The target is a protein from Halobacteria, annotated as a growth inhibitor. The binder, a helical miniprotein of 65 residues, sits against a site made of target strands, the N-terminal segment and a glycine-rich loop.

Target sequence: MEPERGDVVRSHDPFKLGTEKQRPWLIVSNETHPFDGEQFLAVAVSTKQYDRSLPLRSDVWEVGGVPCESFVSPWAVHSPRREDLIAWQGRVTESFIERVIDELKRYLG

Starting binder: PSEEEIESMTREELYEEAFDIHMMRLYRLIKAGKITLAEAVERSQEFEREYKNDPEALRAFLRAA

Predicted structure:
Amino acid sequence: MEPERGDVVRSHDPFKLGTEKQRPWLIVSNETHPFDGEQFLAVAVSTKQYDRSLPLRSDVWEVGGVPCESFVSPWAVHSPRREDLIAWQGRVTESFIERVIDELKRYLG
Amino acid sequence: PSEEEIESMTREELYEEAFDIHMMRLYRLIKAGKITLAEAVERSQEFEREYKNDPEALRAFLRAA
Repeated sequence: MEPERGDVVRSHDPFKLGTEKQRPWLIVSNETHPFDGEQFLAVAVSTKQYDRSLPLRSDVWEVGGVPCESFVSPWAVHSPRREDLIAWQGRVTESFIERVIDELKRYLG
Repeated sequence: PSEEEIESMTREELYEEAFDIHMMRLYRLIKAGKITLAEAVERSQEFEREYKNDPEALRAFLRAA
């Protein structure tokens, strides 16, 4: 699996002892990532809404979706590896990914 | 999943499992250049209409996968 910016993917949680919990992640990195295709930058998707979370409403999906009401946490950055990716949930609209990236930039200065 | 797992799953669990399989198939077809994103949207909508509320169709889907 080689996801692109705007794809929502699930990955294994490599730090959970004795469980195979999976977390959805929104890919925010593009082809300029030095290890694109093997490593990515992603932000967390959660069923909990926090201050400044962005809702994953039905209208922000180009294709696919999530079974439960979910929110993107633009500050919750992780660097998943290709081998840890399990499932493709779909792809969000370009306008939504741009909004997520703008929010992330606020926290980086 | 096993036959025992399929028989014990709720409709919601059945749909989530079948959805993951179907979406991964669409993803592979997109990457292979065999369908467009617009075709994948159509097929995902058809899948939802056919399966979301039909636990027996979902069980048949999972057994065939």

All structures and binding changes described here are computational predictions, not laboratory measurements.

At the start, the binder's second helix lies across target M1, R10 and W88, while its third helix meets the target loop at E62 and V63. Each round edits the current lead, the best binder so far, beginning with this design.

## Round 1: M24L+Y27Q+K31E

Binder M24 and Y27 touch target M1, and Y27 also meets target W88. Binder Y27 and K31 hydrogen-bond to the target's E2 backbone, and K31 forms a salt bridge with target E4. The variant ranks worse, and the model cannot place it reliably. Losing the aromatic ring and putting an acid near target E4 may both contribute.

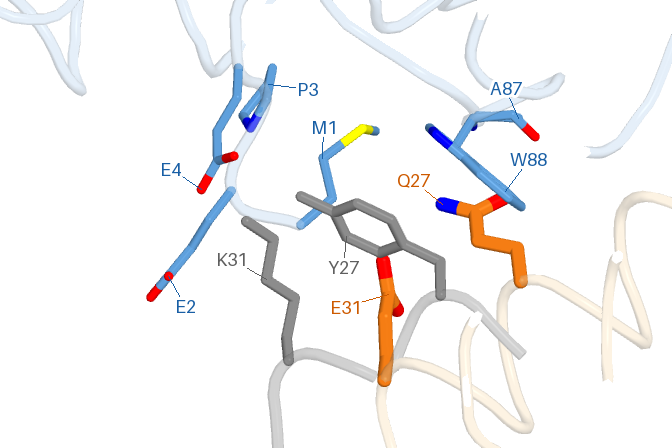
Y27Q and K31E near target M1, E2, E4 and W88, with old side chains gray, new ones orange and target residues blue. Only one of the repeated predictions is pictured each time, with dashes for its possible hydrogen bonds; only those that persist from model to model count as bonds in the text.

## Round 2: D20G+M23A

Binder D20 forms a salt bridge with target R10, while binder M23 rests against target W88. The calculation disfavors these edits and finds no dependable binding position. Shortening both side chains probably sacrifices those contacts, and glycine may also loosen the helix.

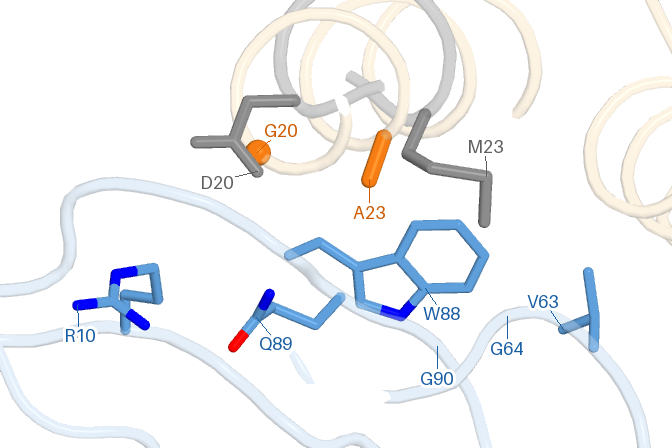
D20G and M23A beside target R10 and W88.

## Round 3: V41N

Binder V41 makes a hydrophobic contact with target V63. With asparagine, the modelled interaction gets much stronger, and this becomes the current lead. N41 touches target E62 as well as V63. A compact polar amide may suit this acidic loop edge, although no new hydrogen bond appears to explain so large a gain.

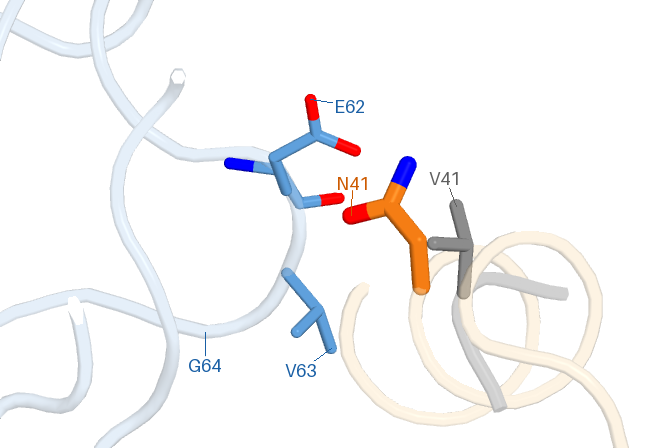
V41N beside target E62, V63 and G64.

## Round 4: F19L+N41L

Binder F19 lies against target G64, and binder N41 against target E62 and V63. The pair ranks far worse. The binder shifts, L19 has no consistent partner, and L41 retains only target V63. Either edit could weaken the hold on this loop.

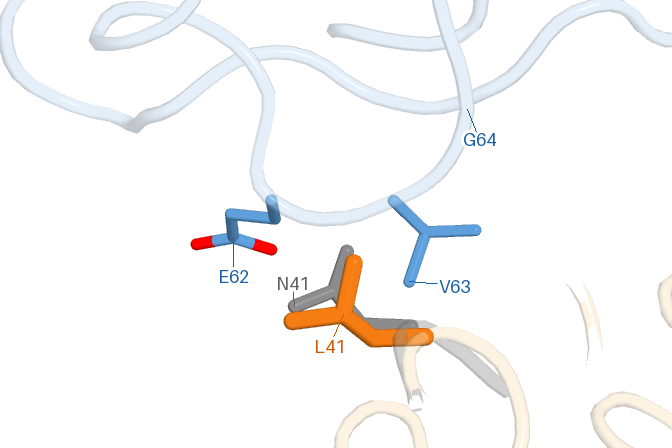
N41L next to target E62, V63 and G64.

## Round 5: D20S+N41M

In the current lead, D20 pairs with target R10 and also touches A87, while binder N41 meets target E62 and V63. These edits are expected to reduce affinity sharply. Binder M41 keeps both loop contacts and M23 gains target G64, but S20 only grazes target A87. The lost salt bridge is a plausible contributor.

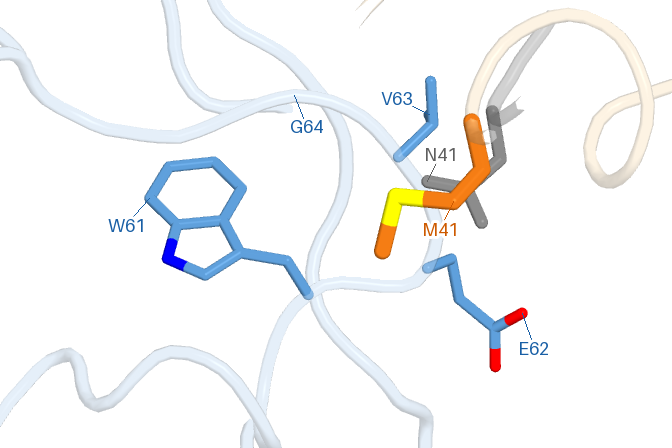
N41M with target W61 through G64.

## Round 6: M23N+L37I

Binder M23 contacts target W88, and binder L37 leans on target R91. By the model, the variant is much less likely to bind. N23 still touches W88 and hydrogen-bonds to its backbone, I37 meets target E62 and V63, and binder K31 gains a bond to the target's E2 backbone. However, binder D20 and M24 lose target A87 and W88 respectively, so the added hydrogen bonds may not repay the disturbed packing.

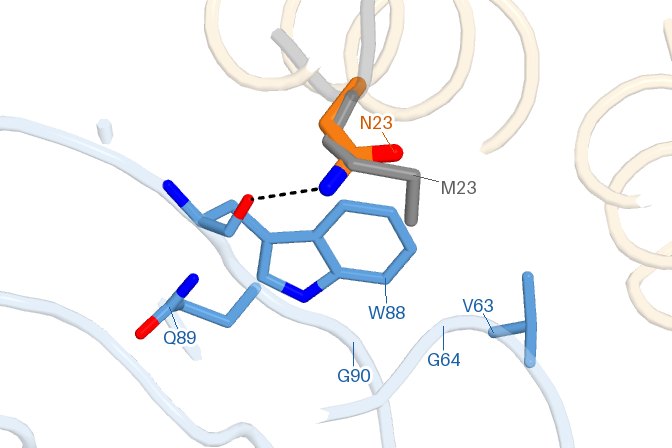
M23N near target W88, Q89 and G90.

## Round 7: A40V

Binder A40 just brushes target V63. Valine is strongly disfavored by the calculation, which yields no convincing complex. This single edit suggests there is little spare room here, though valine's weaker preference for helices could also matter.

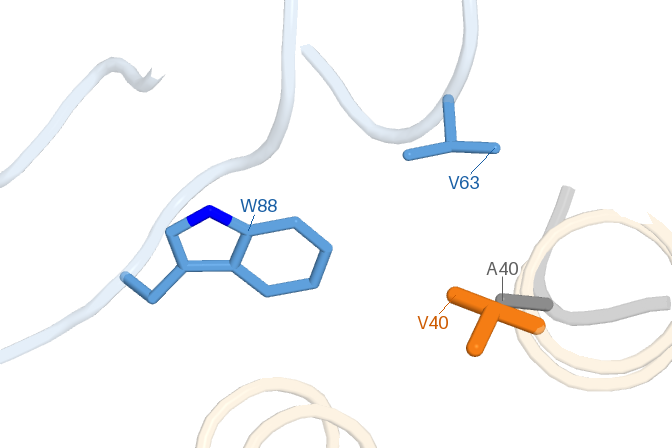
A40V with target V63 and W88.

## Round 8: I30Y+A40E

Binder I30 sits against target W88, with binder A40 at the fringe of target V63. The modelled interaction becomes far weaker, and the binder's placement is uncertain. Both replacements are larger and one is charged, which may be hard to accommodate beside this hydrophobic patch.

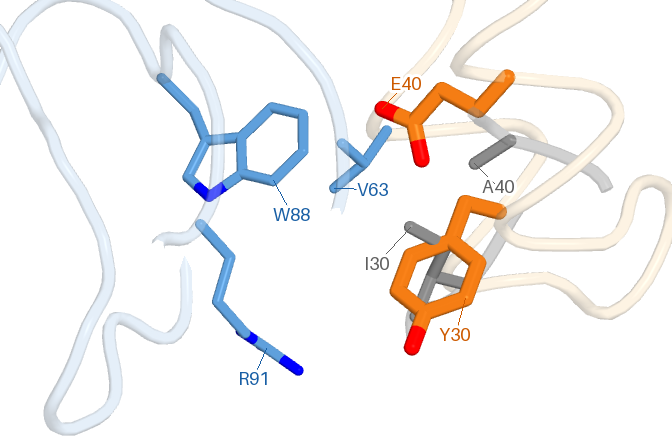
I30Y and A40E near target V63, W88 and R91.

## Round 9: D20S+M24R+N41R

Binder D20 engages target R10 and A87, M24 covers target M1, A87 and W88, and N41 meets target E62 and V63. The combination ranks far below the current lead. R41 preserves the loop contacts, but S20 and R24 merely skim target A87 and I86 respectively. Losing a salt bridge and hydrophobic packing together is the likely cost.

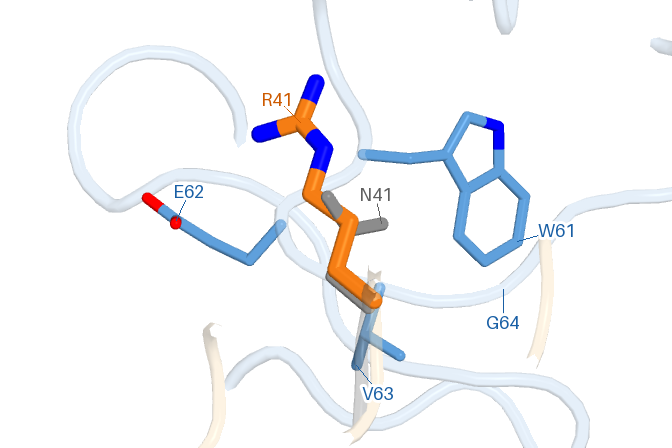
N41R alongside target W61 through G64.

## Round 10: M23K+L29A

Binder M23 rests on target W88, whereas binder L29 has no regular target partner. Predicted affinity falls steeply. K23 trades W88 for a hydrogen bond to the target's G65 backbone, A29 remains uninvolved, and binder D20 loses target A87. As in round 6, position 23 seems to prefer a hydrophobic side chain, though neither round isolates it.

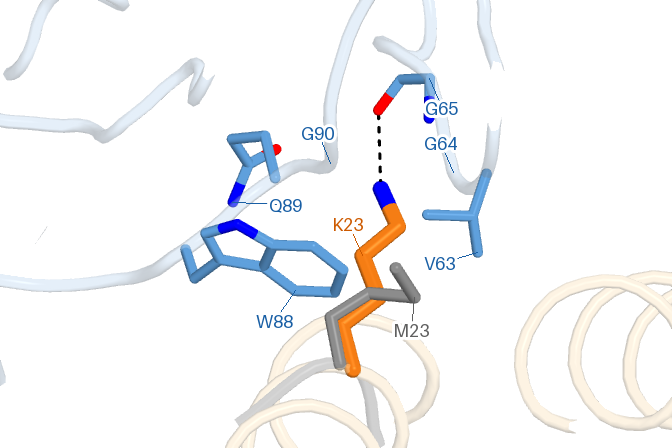
M23K among target G64, G65 and W88.

## Round 11: F19W+L29A+D54N

Of these binder residues, only F19 consistently touches the target, at G64. The variant ranks better, and all three edits join V41N in the current lead. W19 spans target G64 and G65 and hydrogen-bonds to target Q89, while binder A29 and N54 stay off the interface. Glycines expose backbone on which a broad ring can lie, making tryptophan a plausible contributor, but its effect is not tested separately.

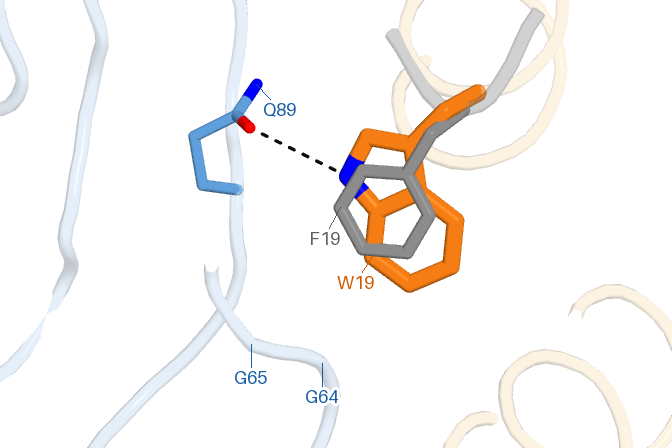
F19W beside target G64, G65 and Q89.

## Round 12: D20S

Binder D20 now hydrogen-bonds to target Q89, besides engaging R10 and A87. Serine weakens the modelled interaction. It keeps only a glancing contact with A87, binder W19 touches Q89 without its hydrogen bond, and binder M24 loses target W88. Short, neutral serine apparently cannot replace the carboxylate opposite R10.

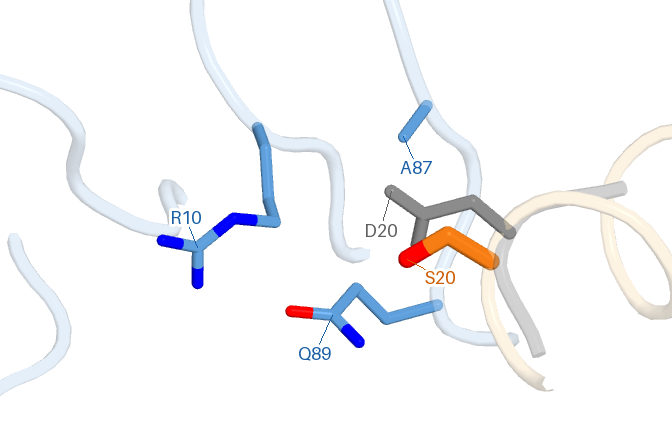
D20S facing target R10, A87 and Q89.

## Round 13: W19S+Y27I+L37Y

Binder W19 contacts target G64, G65 and Q89, Y27 links target M1, E2 and W88, and L37 meets target R91. Binding becomes far less likely by the model, with no trustworthy arrangement of the two chains. Removing two aromatic side chains probably costs both packing and hydrogen bonds, while the part played by L37Y is unclear.

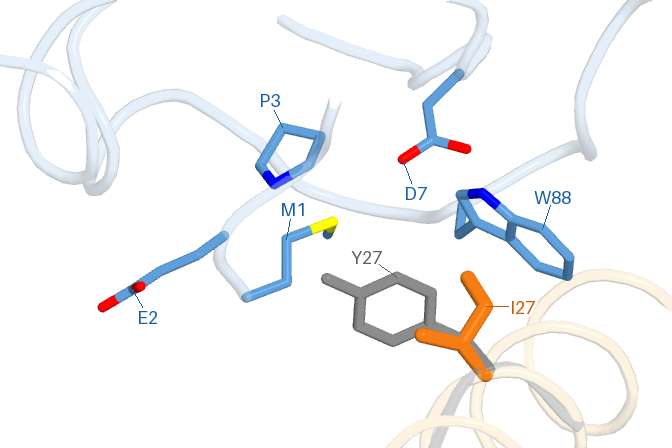
Y27I, overlaid on the earlier design's pose, near target M1, E2 and W88.

## Round 14: E16A

Binder E16 touches target P67 in the starting design but has no lasting contact in the current lead. The ranking is essentially unchanged, and the edit is not kept. A16 also finds no partner, so the glutamate seems dispensable. Binder W19 and D20 lose their hydrogen bonds to target Q89, with W19 resting against it instead, and binder M24 loses target W88. Similar changes accompany D20S in round 12, which points to the salt bridge as the important loss there.

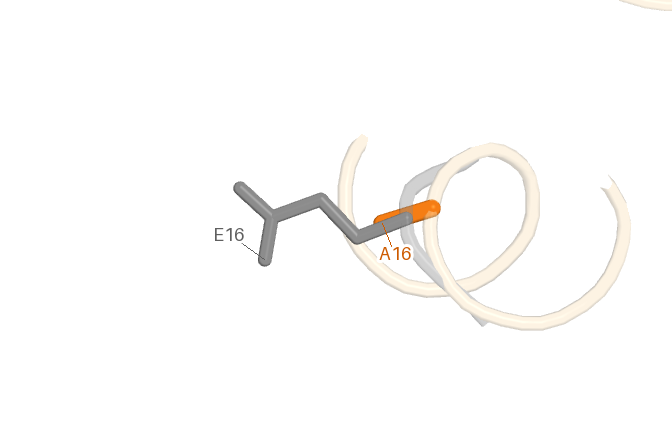
E16A, with no target residue near enough to draw.

## Round 15: D20V+Y27N

Binder D20 engages target R10, A87 and Q89, while Y27 meets target M1, W88 and the E2 backbone. The calculation heavily disfavors this pair. V20 retains only A87 and N27 only W88. Binder W19 also loses its bond to target Q89, and binder L37 leaves target R91. Valine lacks the charge for a salt bridge, and asparagine is probably too short to span tyrosine's partners.

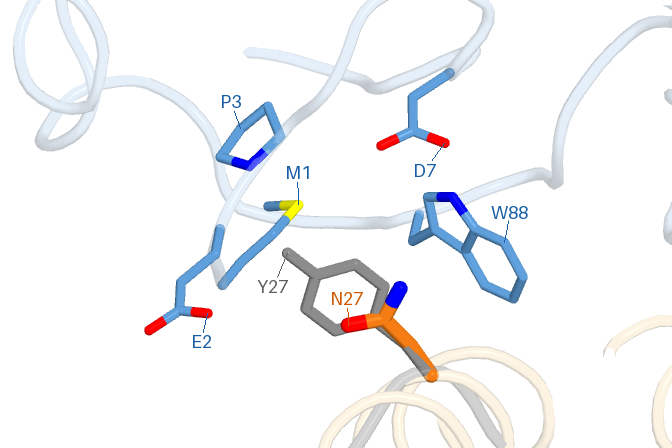
Y27N near target M1, E2 and W88.

## Round 16: Y27E+L37W+A40W

Binder Y27 joins the target's N-terminus to W88, L37 contacts target R91, and A40 lightly touches target V63. A large loss of affinity is predicted, and no reliable complex emerges. An acid replacing the ring and crowding by two tryptophans are both possible causes.

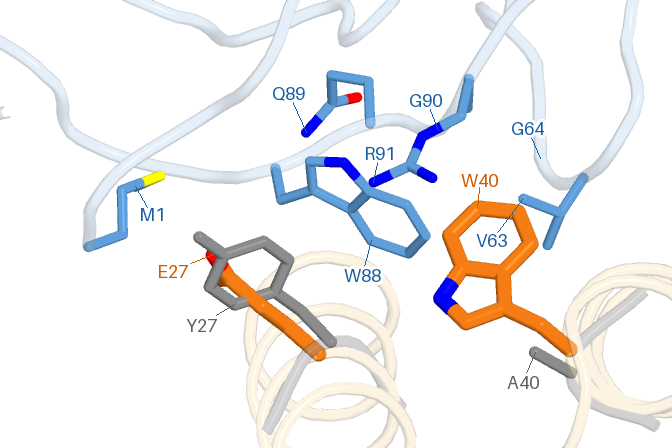
Y27E and A40W, overlaid on the earlier design's pose, with target M1, V63 and W88.

## Round 17: A40S+N41R

Binder A40 grazes target V63, and binder N41 contacts target E62 and V63. This variant ranks worse. S40 still grazes V63, while R41 leaves it, lying against E62 and hydrogen-bonding to its backbone. Binder L37 moves from target R91 to V63. Arginine may fit the loop less well than asparagine, or serine may be too polar at position 40.

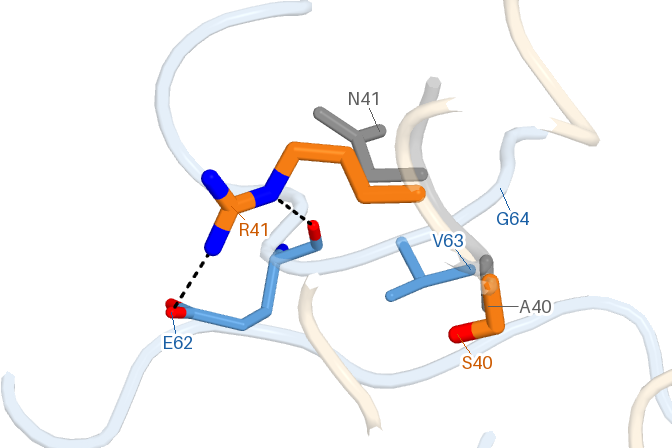
A40S and N41R beside target E62, V63 and G64.

## Round 18: H22F+S44H

Binder H22 has no persistent target contact, and binder S44 only skims target V63 and G64. The calculation favors the pair, and both edits are kept. H44 lies against G64, while F22 stays off the target. Binder W19 gives up G64 and exchanges its hydrogen bond to target Q89 for packing, and binder D20 loses target A87. Histidine may cover the loop better than serine, but an indirect benefit from F22 is also possible.

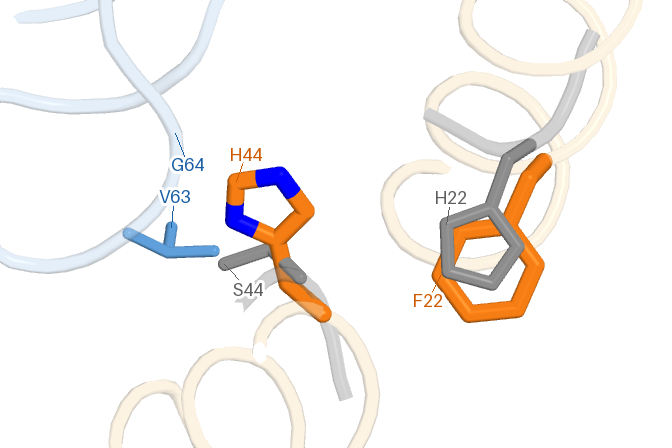
S44H and H22F shown with target V63 and G64.

## The resulting design

The best design overall carries F19W+H22F+L29A+N41 in place of V41, along with S44H+D54N. It ranks far better than the start, and its interface is predicted with confidence.

Final binder: PSEEEIESMTREELYEEAWDIFMMRLYRAIKAGKITLAEANERHQEFEREYKNNPEALRAFLRAA

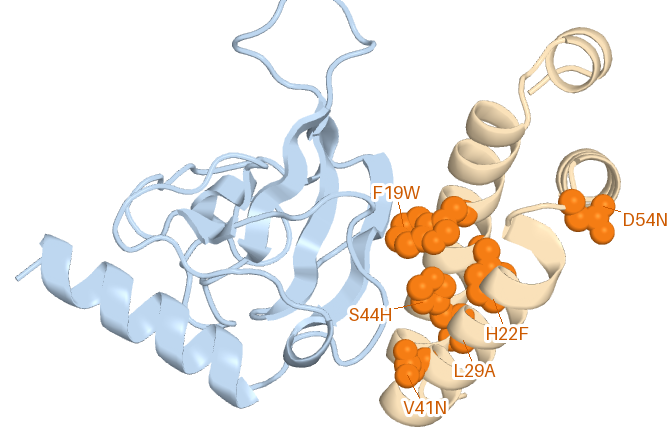
The whole final complex, with the target pale blue, the binder pale orange and side chains that differ from the start as orange spheres.

The predictions favor a hydrophobic face on the binder's second helix, with M23, Y27 and I30 around target W88, and M24 and Y27 against target M1. Polar contacts flank this face. Binder D20 supplies an acid for target R10, K31 supplies a base for target E4, and Y27 and K31 hydrogen-bond to the target's E2 backbone.

Near the target loop, they favor a compact amide at binder position 41 and a small alanine at 40, both supported by single edits. Rings at 19 and 44, against target Q89 and G64, and leucine at 37, against target E62 and R91, also appear suitable, though that evidence comes from combined edits.

The calculations argue against removing the acid at 20 or enlarging position 40. Less directly, they discourage stripping the rings from 19 and 27, placing polar or charged side chains at 23 and 24, and using long or hydrophobic ones at 41. In these models, an extra backbone hydrogen bond is a poor trade for existing packing.